A methionine on a surface loop is the landmark of this site, with a leucine two places along the chain and short helices on either side. The target is a YHS domain-containing (seleno)protein from Sedimentitalea, possibly a single domain of it, and the binder is a 76-residue minibinder. Every structure and outcome here is predicted, and none rests on a binding measurement.

Target sequence: MMKMTPFPHLQLSWLATLCIGLIGAMSMAHADAPVFSADHGKAVDGYDVVTYFNSDTPLPGDPMHAVIWKGAVWQFVSRQNREQFEANPRAYAPQYGGYCAFGVSQGMVLETDPMLYRIEGGKLYLIHNKAVWSQWVEDMAGYIAEADTRWPTVLRDD

Starting binder: RRRGREPVDLSKPSALRKFRRAMRALEKLAASGKAEPSSVKFFVILAENAESEEELEQLRAWVRRRFFPDEPDSDD

The methionine is M108, and like every residue numbered above 76 it belongs to the target. Binder helix 2 supplies most of the starting interface. Its F42 lies among F102, G103, Q106, M108, L110 and V132, while F43 and L46 also meet M108, and I45 and N49 rest against A131. Binder S38 and S39 hydrogen-bond to Q135 and Q106. Elsewhere on the binder, W62 in helix 3 leans on M108, and R2 forms a salt bridge with D113. Each variant is built on the reference, the best design so far, and compared with it.

Versus the reference, R to A at position 3 with N to I at position 49 is predicted to bind far worse. Binder R3, in the N-terminal loop, only grazes E111, while N49 in helix 2 rests against A131. The variant has no reliable docked arrangement, so its contacts cannot be read and neither replacement can be singled out.

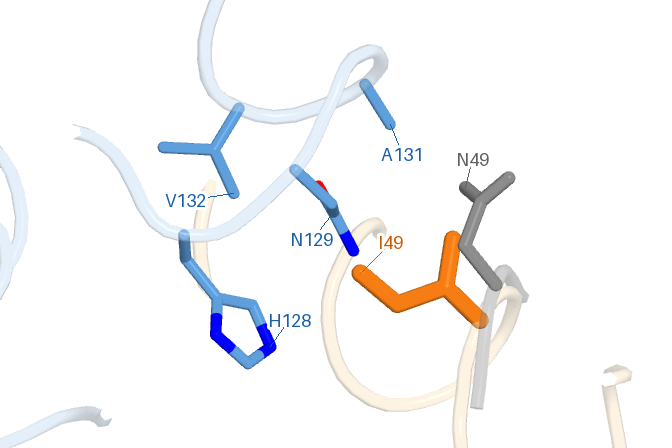
N to I at position 49 near H128, N129, A131 and V132, with the old side chain gray, the new one orange and target residues blue. Throughout, dashed lines are the polar contacts of just the one model drawn; the description keeps to bonds found in a majority of the models.

For R to E at position 3 with L to V at position 46, the predicted change in binding is about nil. Binder E3 loses the faint contact with E111. In helix 2, the shorter V46 gives up leucine's hold on M108 and only brushes L110 and V132. The binder moves, and its R2 pairs with target D39, I45 reaches Q135 and E55 hydrogen-bonds to H128, which may compensate. The reference stands.

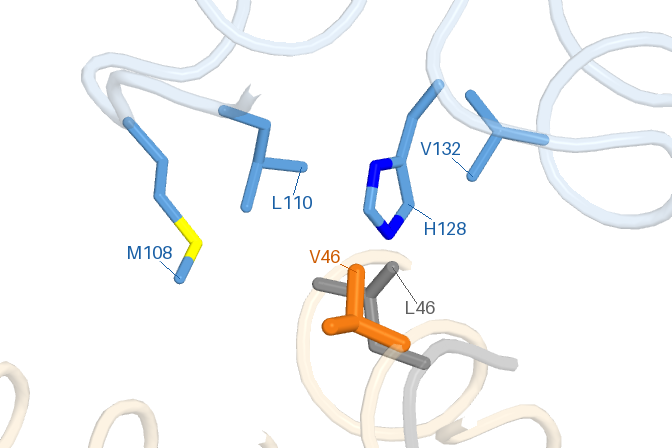
L to V at position 46, with target M108, L110, H128 and V132.

Under S to P at position 38 and N to G at position 49, modelled binding is worse. Proline loses the backbone hydrogen bond between binder S38 and Q135, and glycine leaves only slight contact with N129 and A131. Binder I45 gains Q135 as the pose adjusts. Both new residues can unsettle a helix, so either could be responsible.

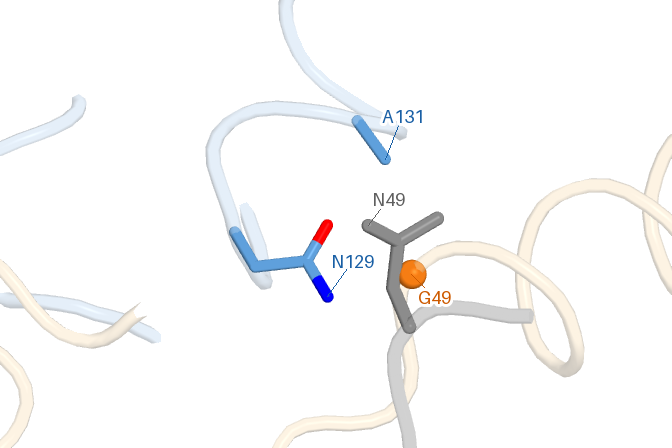
N to G at position 49, beside target N129 and A131.

The variant with R to A at position 2 and L to F at position 59 is predicted to lower affinity. Alanine removes the binder loop's salt bridge to D113. In helix 3, F59 presses against M108, which leucine only skims. The added packing may not repay the lost charge pair, or the ring may itself be a poor fit.

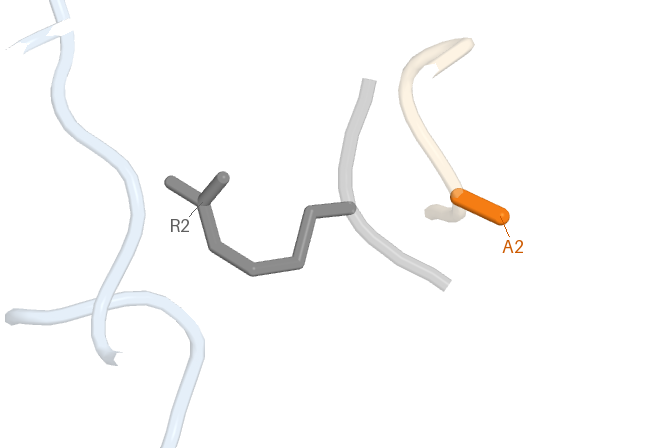
R to A at position 2, with the old binder laid onto the new pose and no target residue close enough to draw.

Against the reference, R to L at position 3 with I to M at position 45 is expected to bind about equally well. Binder L3 makes no lasting contact, again suggesting that the arginine there matters little. The flexible, nonpolar M45 keeps A131 and extends to V132 and Q135, but the binder docks differently and the wider contact brings no net gain. Neither replacement is kept.

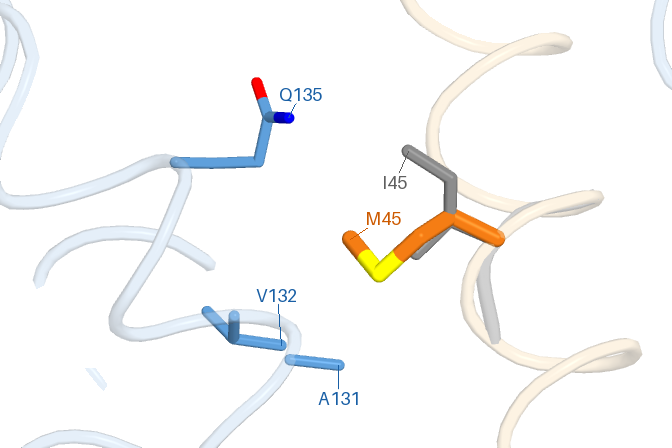
I to M at position 45 near target A131, V132 and Q135, with the old binder laid onto the new pose.

With K to R at position 41 and S to D at position 74, the computed change in binding is an increase. Binder K41 in helix 2 hardly reaches Q135 and E138, whereas arginine, with its broad charged tip, forms a salt bridge with E138. Position 74, in the binder's tail, stays off the target. The bridge is the likelier cause, though it is not tested alone. Both replacements enter the reference.

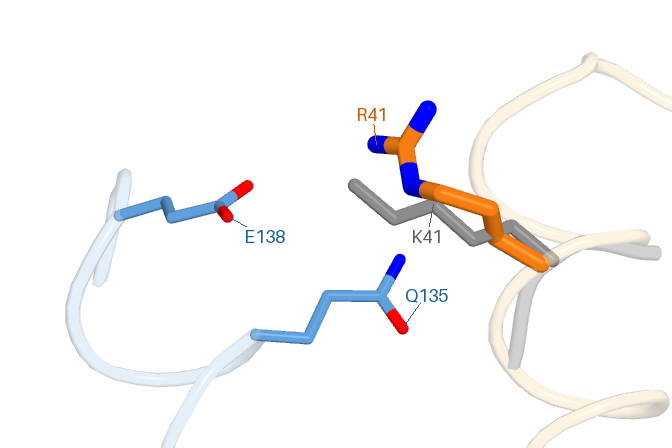
K to R at position 41, with target Q135 and E138.

Under S to N at position 38 and L to A at position 59, predicted binding is far worse. Binder N38 keeps the backbone hydrogen bond to Q135, and A59, like leucine, just brushes M108. Binder F42 and Q58 even gain contact with M108, and E55 bonds to H128. These contacts do not explain the loss.

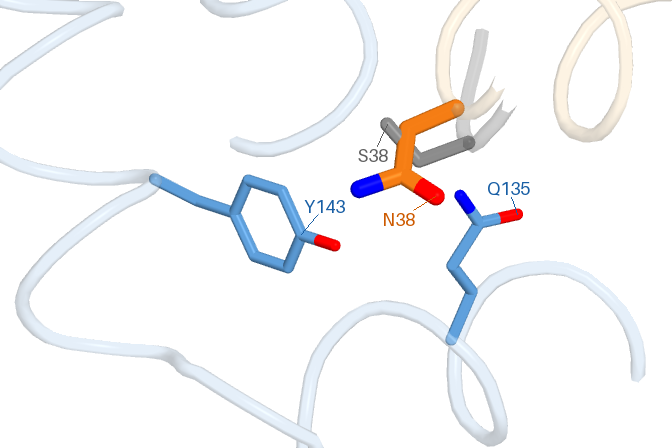
S to N at position 38, near target Q135 and Y143.

The variant combining E to D at position 57 and F to Y at position 67 comes out as roughly affinity-preserving in the prediction. Neither helix 3 position engages the target, before or after. A change in pose brings binder F42 against M108 and W62 against G107, without a net benefit, and the reference stays.

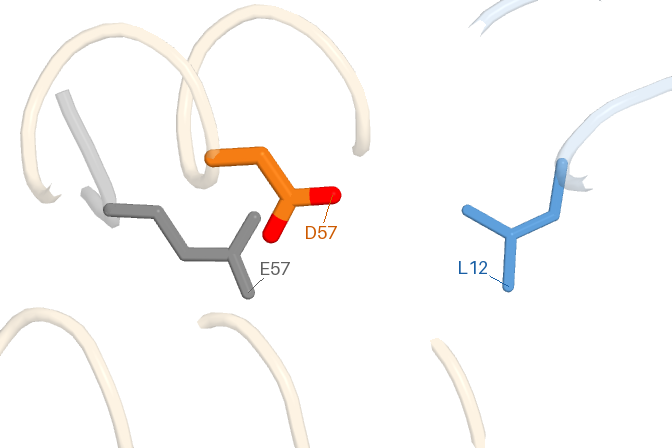
E to D at position 57, with target L12.

Versus the reference, V to T at position 44 with F to Y at position 67 is predicted to bind far better. Each adds a hydroxyl, in helix 2 and helix 3 respectively, and neither makes a stable contact with the target. The binder resettles, with its L46 gaining V132 and W62 gaining G107, so the effect is presumably indirect. Y67 brings no gain when paired with D57, which points to T44 or to this combination. Both are carried forward.

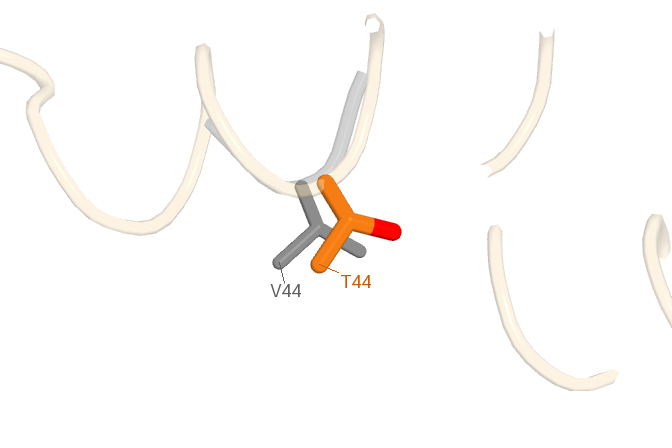
V to T at position 44, with no target residue close enough to draw.

For F to Y at position 42 with W to Q at position 62, the predicted change is a large decrease. In the reference, binder F42 nestles among F102, G103, Q106, L110 and V132 and makes a backbone hydrogen bond to Q135, while W62 covers G107 and M108. The variant cannot be placed with confidence. A hydroxyl may be hard to fit into that largely nonpolar pocket, but the loss of tryptophan confounds this reading.

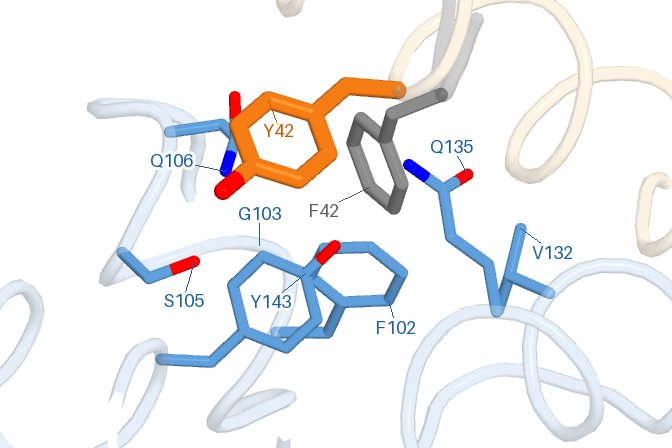
F to Y at position 42, with the variant laid onto the earlier pose among target F102, G103, S105, Q106, V132, Q135 and Y143.

Under R to S at position 41 and L to F at position 59, computed binding is far worse. Serine loses both the E138 salt bridge and the contact with Q135, while binder F59 again meets M108. As the binder moves, its S38 and F42 lose their backbone bonds to Q135, and I45 leaves V132. R41 may help seat this side of helix 2, although F59 has now appeared in two weaker variants.

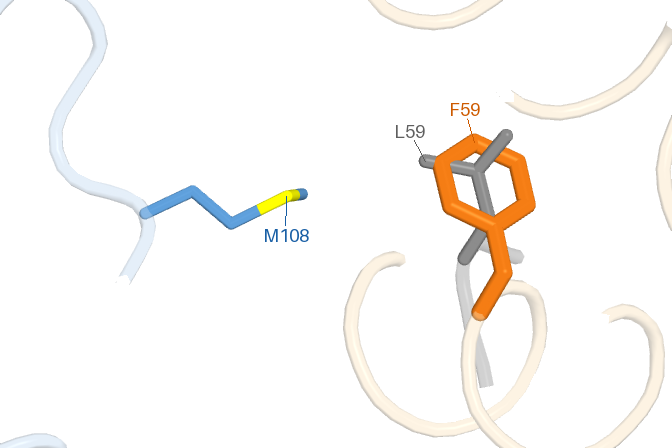
L to F at position 59, against target M108.

The single replacement I to E at position 45 is predicted to be strongly affinity-lowering. Isoleucine covers A131 and V132, and glutamate keeps only A131. In the altered pose binder F42 gains M108, but L46 loses V132 and N49 loses A131. The likely cost is a charge set against a nonpolar patch, consistent with the earlier tolerance of methionine here.

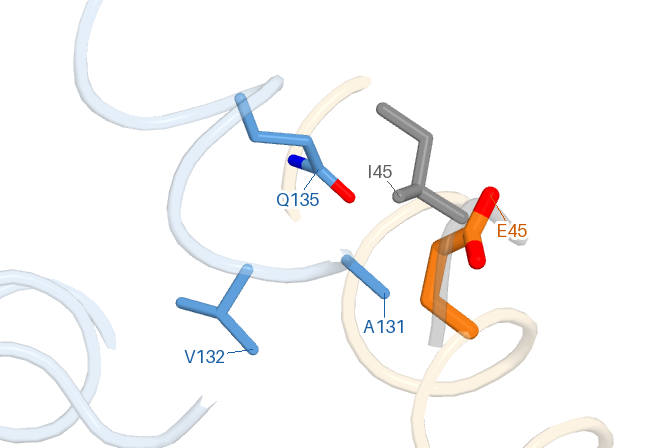
I to E at position 45, with target A131, V132 and Q135.

Compared with the reference, I to N at position 45 with L to F at position 46 is expected to bind far worse. Binder N45 touches A131 and hydrogen-bonds to its backbone, but loses V132. The bulkier F46 keeps L110 and trades M108 and V132 for H128. The binder repositions: its F42 and L59 gain M108, E51 bonds to N129, and F42 loses its bond to Q135. The new contacts apparently cannot make up for uncovering V132.

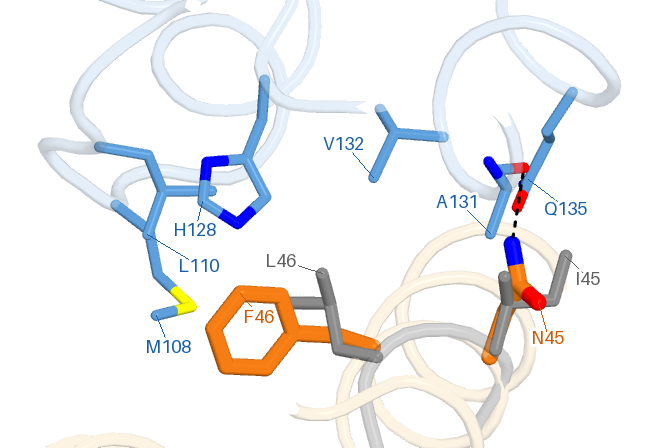
I to N at position 45 and L to F at position 46, with target M108, L110, H128, A131, V132 and Q135.

With R to K at position 41 and N to D at position 49, the modelled change is a large drop in binding. Here lysine keeps both Q135 and the E138 salt bridge. Binder D49 leaves A131 to hydrogen-bond with N129, and in the new pose I45 and L46 both lose V132, though F42 gains M108. Since the bridge survives, suspicion falls more on the aspartate, without proof.

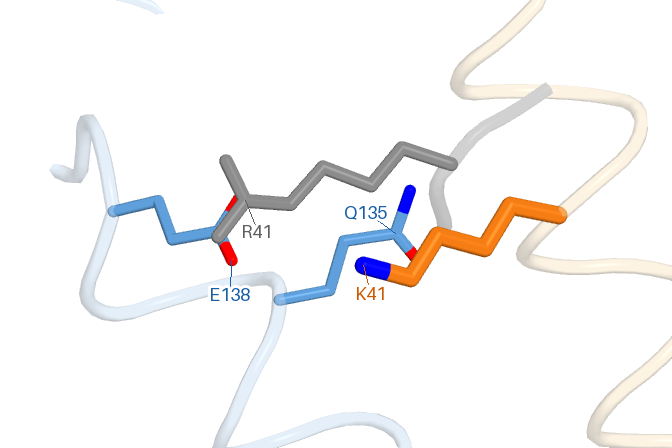
R to K at position 41, beside target Q135 and E138.

Under R to Y at position 1, predicted binding is essentially unaffected. The binder's terminal arginine only skims target D39, H40 and D45, and tyrosine does the same with the two aspartates. The charge seems too loosely held to matter, and the replacement is not kept.

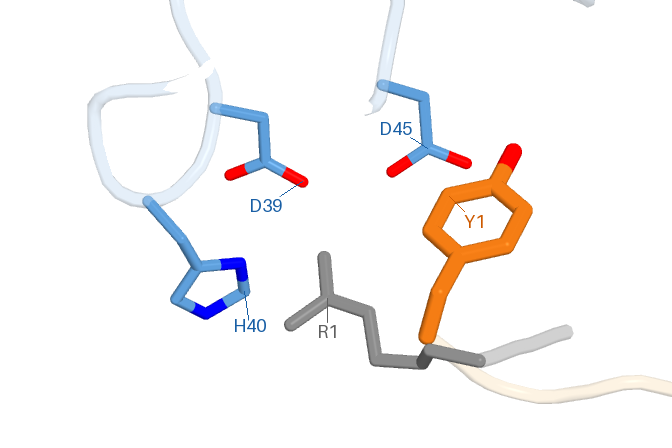
R to Y at position 1, near target D39, H40 and D45.

The variant with F to Y at position 42 and R to D at position 65 is predicted to lower affinity sharply. Binder F42 fills its pocket in the reference, while R65 in helix 3 only grazes D157. Again no dependable pose emerges. The recurrence casts more suspicion on the tyrosine, although an aspartate near the target's acidic tail could also be repelled.

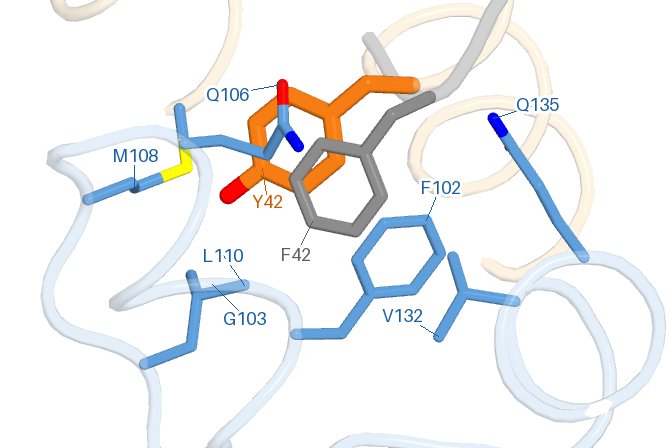
F to Y at position 42, with the variant laid onto the earlier pose among target F102, G103, Q106, M108, L110, V132 and Q135.

Versus the reference, W to T at position 62 is predicted to bind better. The much smaller threonine still touches G107 and M108. The binder settles differently, so that its R5 hydrogen-bonds to the backbones of T112 and H128 and its E51 to N129, while F42 gives up G103 and L110. Removing bulk from helix 3 plausibly permits this fit. The replacement is kept.

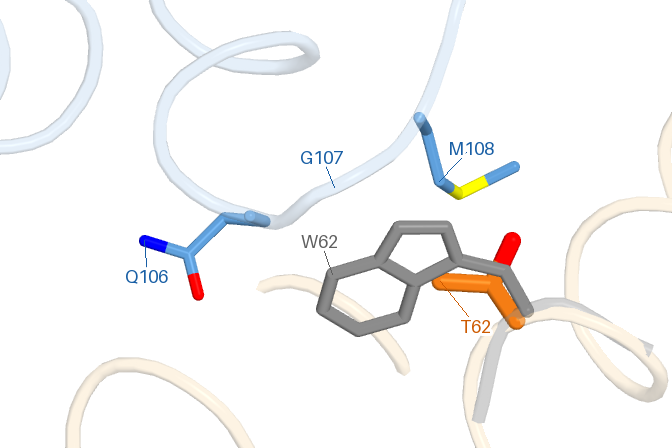
W to T at position 62 near target Q106, G107 and M108, with the old binder laid onto the new pose.

This variant is the best overall, carrying R41, T44, T62, Y67 and D74. It is predicted to bind far better than the starting design, and its modelled interface is a confident one.

Final binder: RRRGREPVDLSKPSALRKFRRAMRALEKLAASGKAEPSSVRFFTILAENAESEEELEQLRATVRRRYFPDEPDDDD

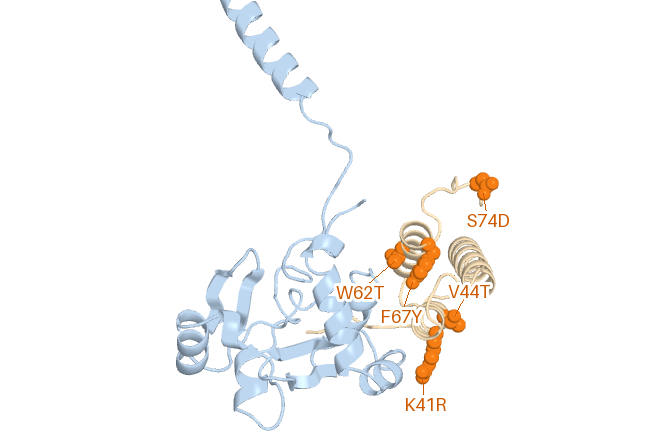
The final complex, with the target pale blue, the binder pale orange and side chains that differ from the start as orange spheres.

The predictions favor a binder whose helix 2 presents a nonpolar face to the target. That means phenylalanine at position 42 against F102, Q106 and V132, isoleucine or possibly methionine at 45 over A131 and V132, and an aliphatic residue such as leucine at 46 against M108, L110 and V132. Binder F43, L59 and T62 also surround M108, and at 62 threonine is preferred to tryptophan.

Around this core, the favored design has arginine at 41 paired with E138, serines at 38 and 39 bonding to Q135 and Q106, and asparagine at 49 against A131. Binder R2 and R5 tie the N-terminal loop to target D45, T112 and H128, while positions 1 and 3 appear tolerant. T44 and Y67 are worth keeping together, though neither engages the target.

The clearest thing to avoid is a negative charge at position 45. Tyrosine at 42, asparagine at 45, phenylalanine at 46 and every replacement tried at 2, 38, 49 and 59 also accompany weaker predicted binding, but only in pairs, so their individual costs remain uncertain.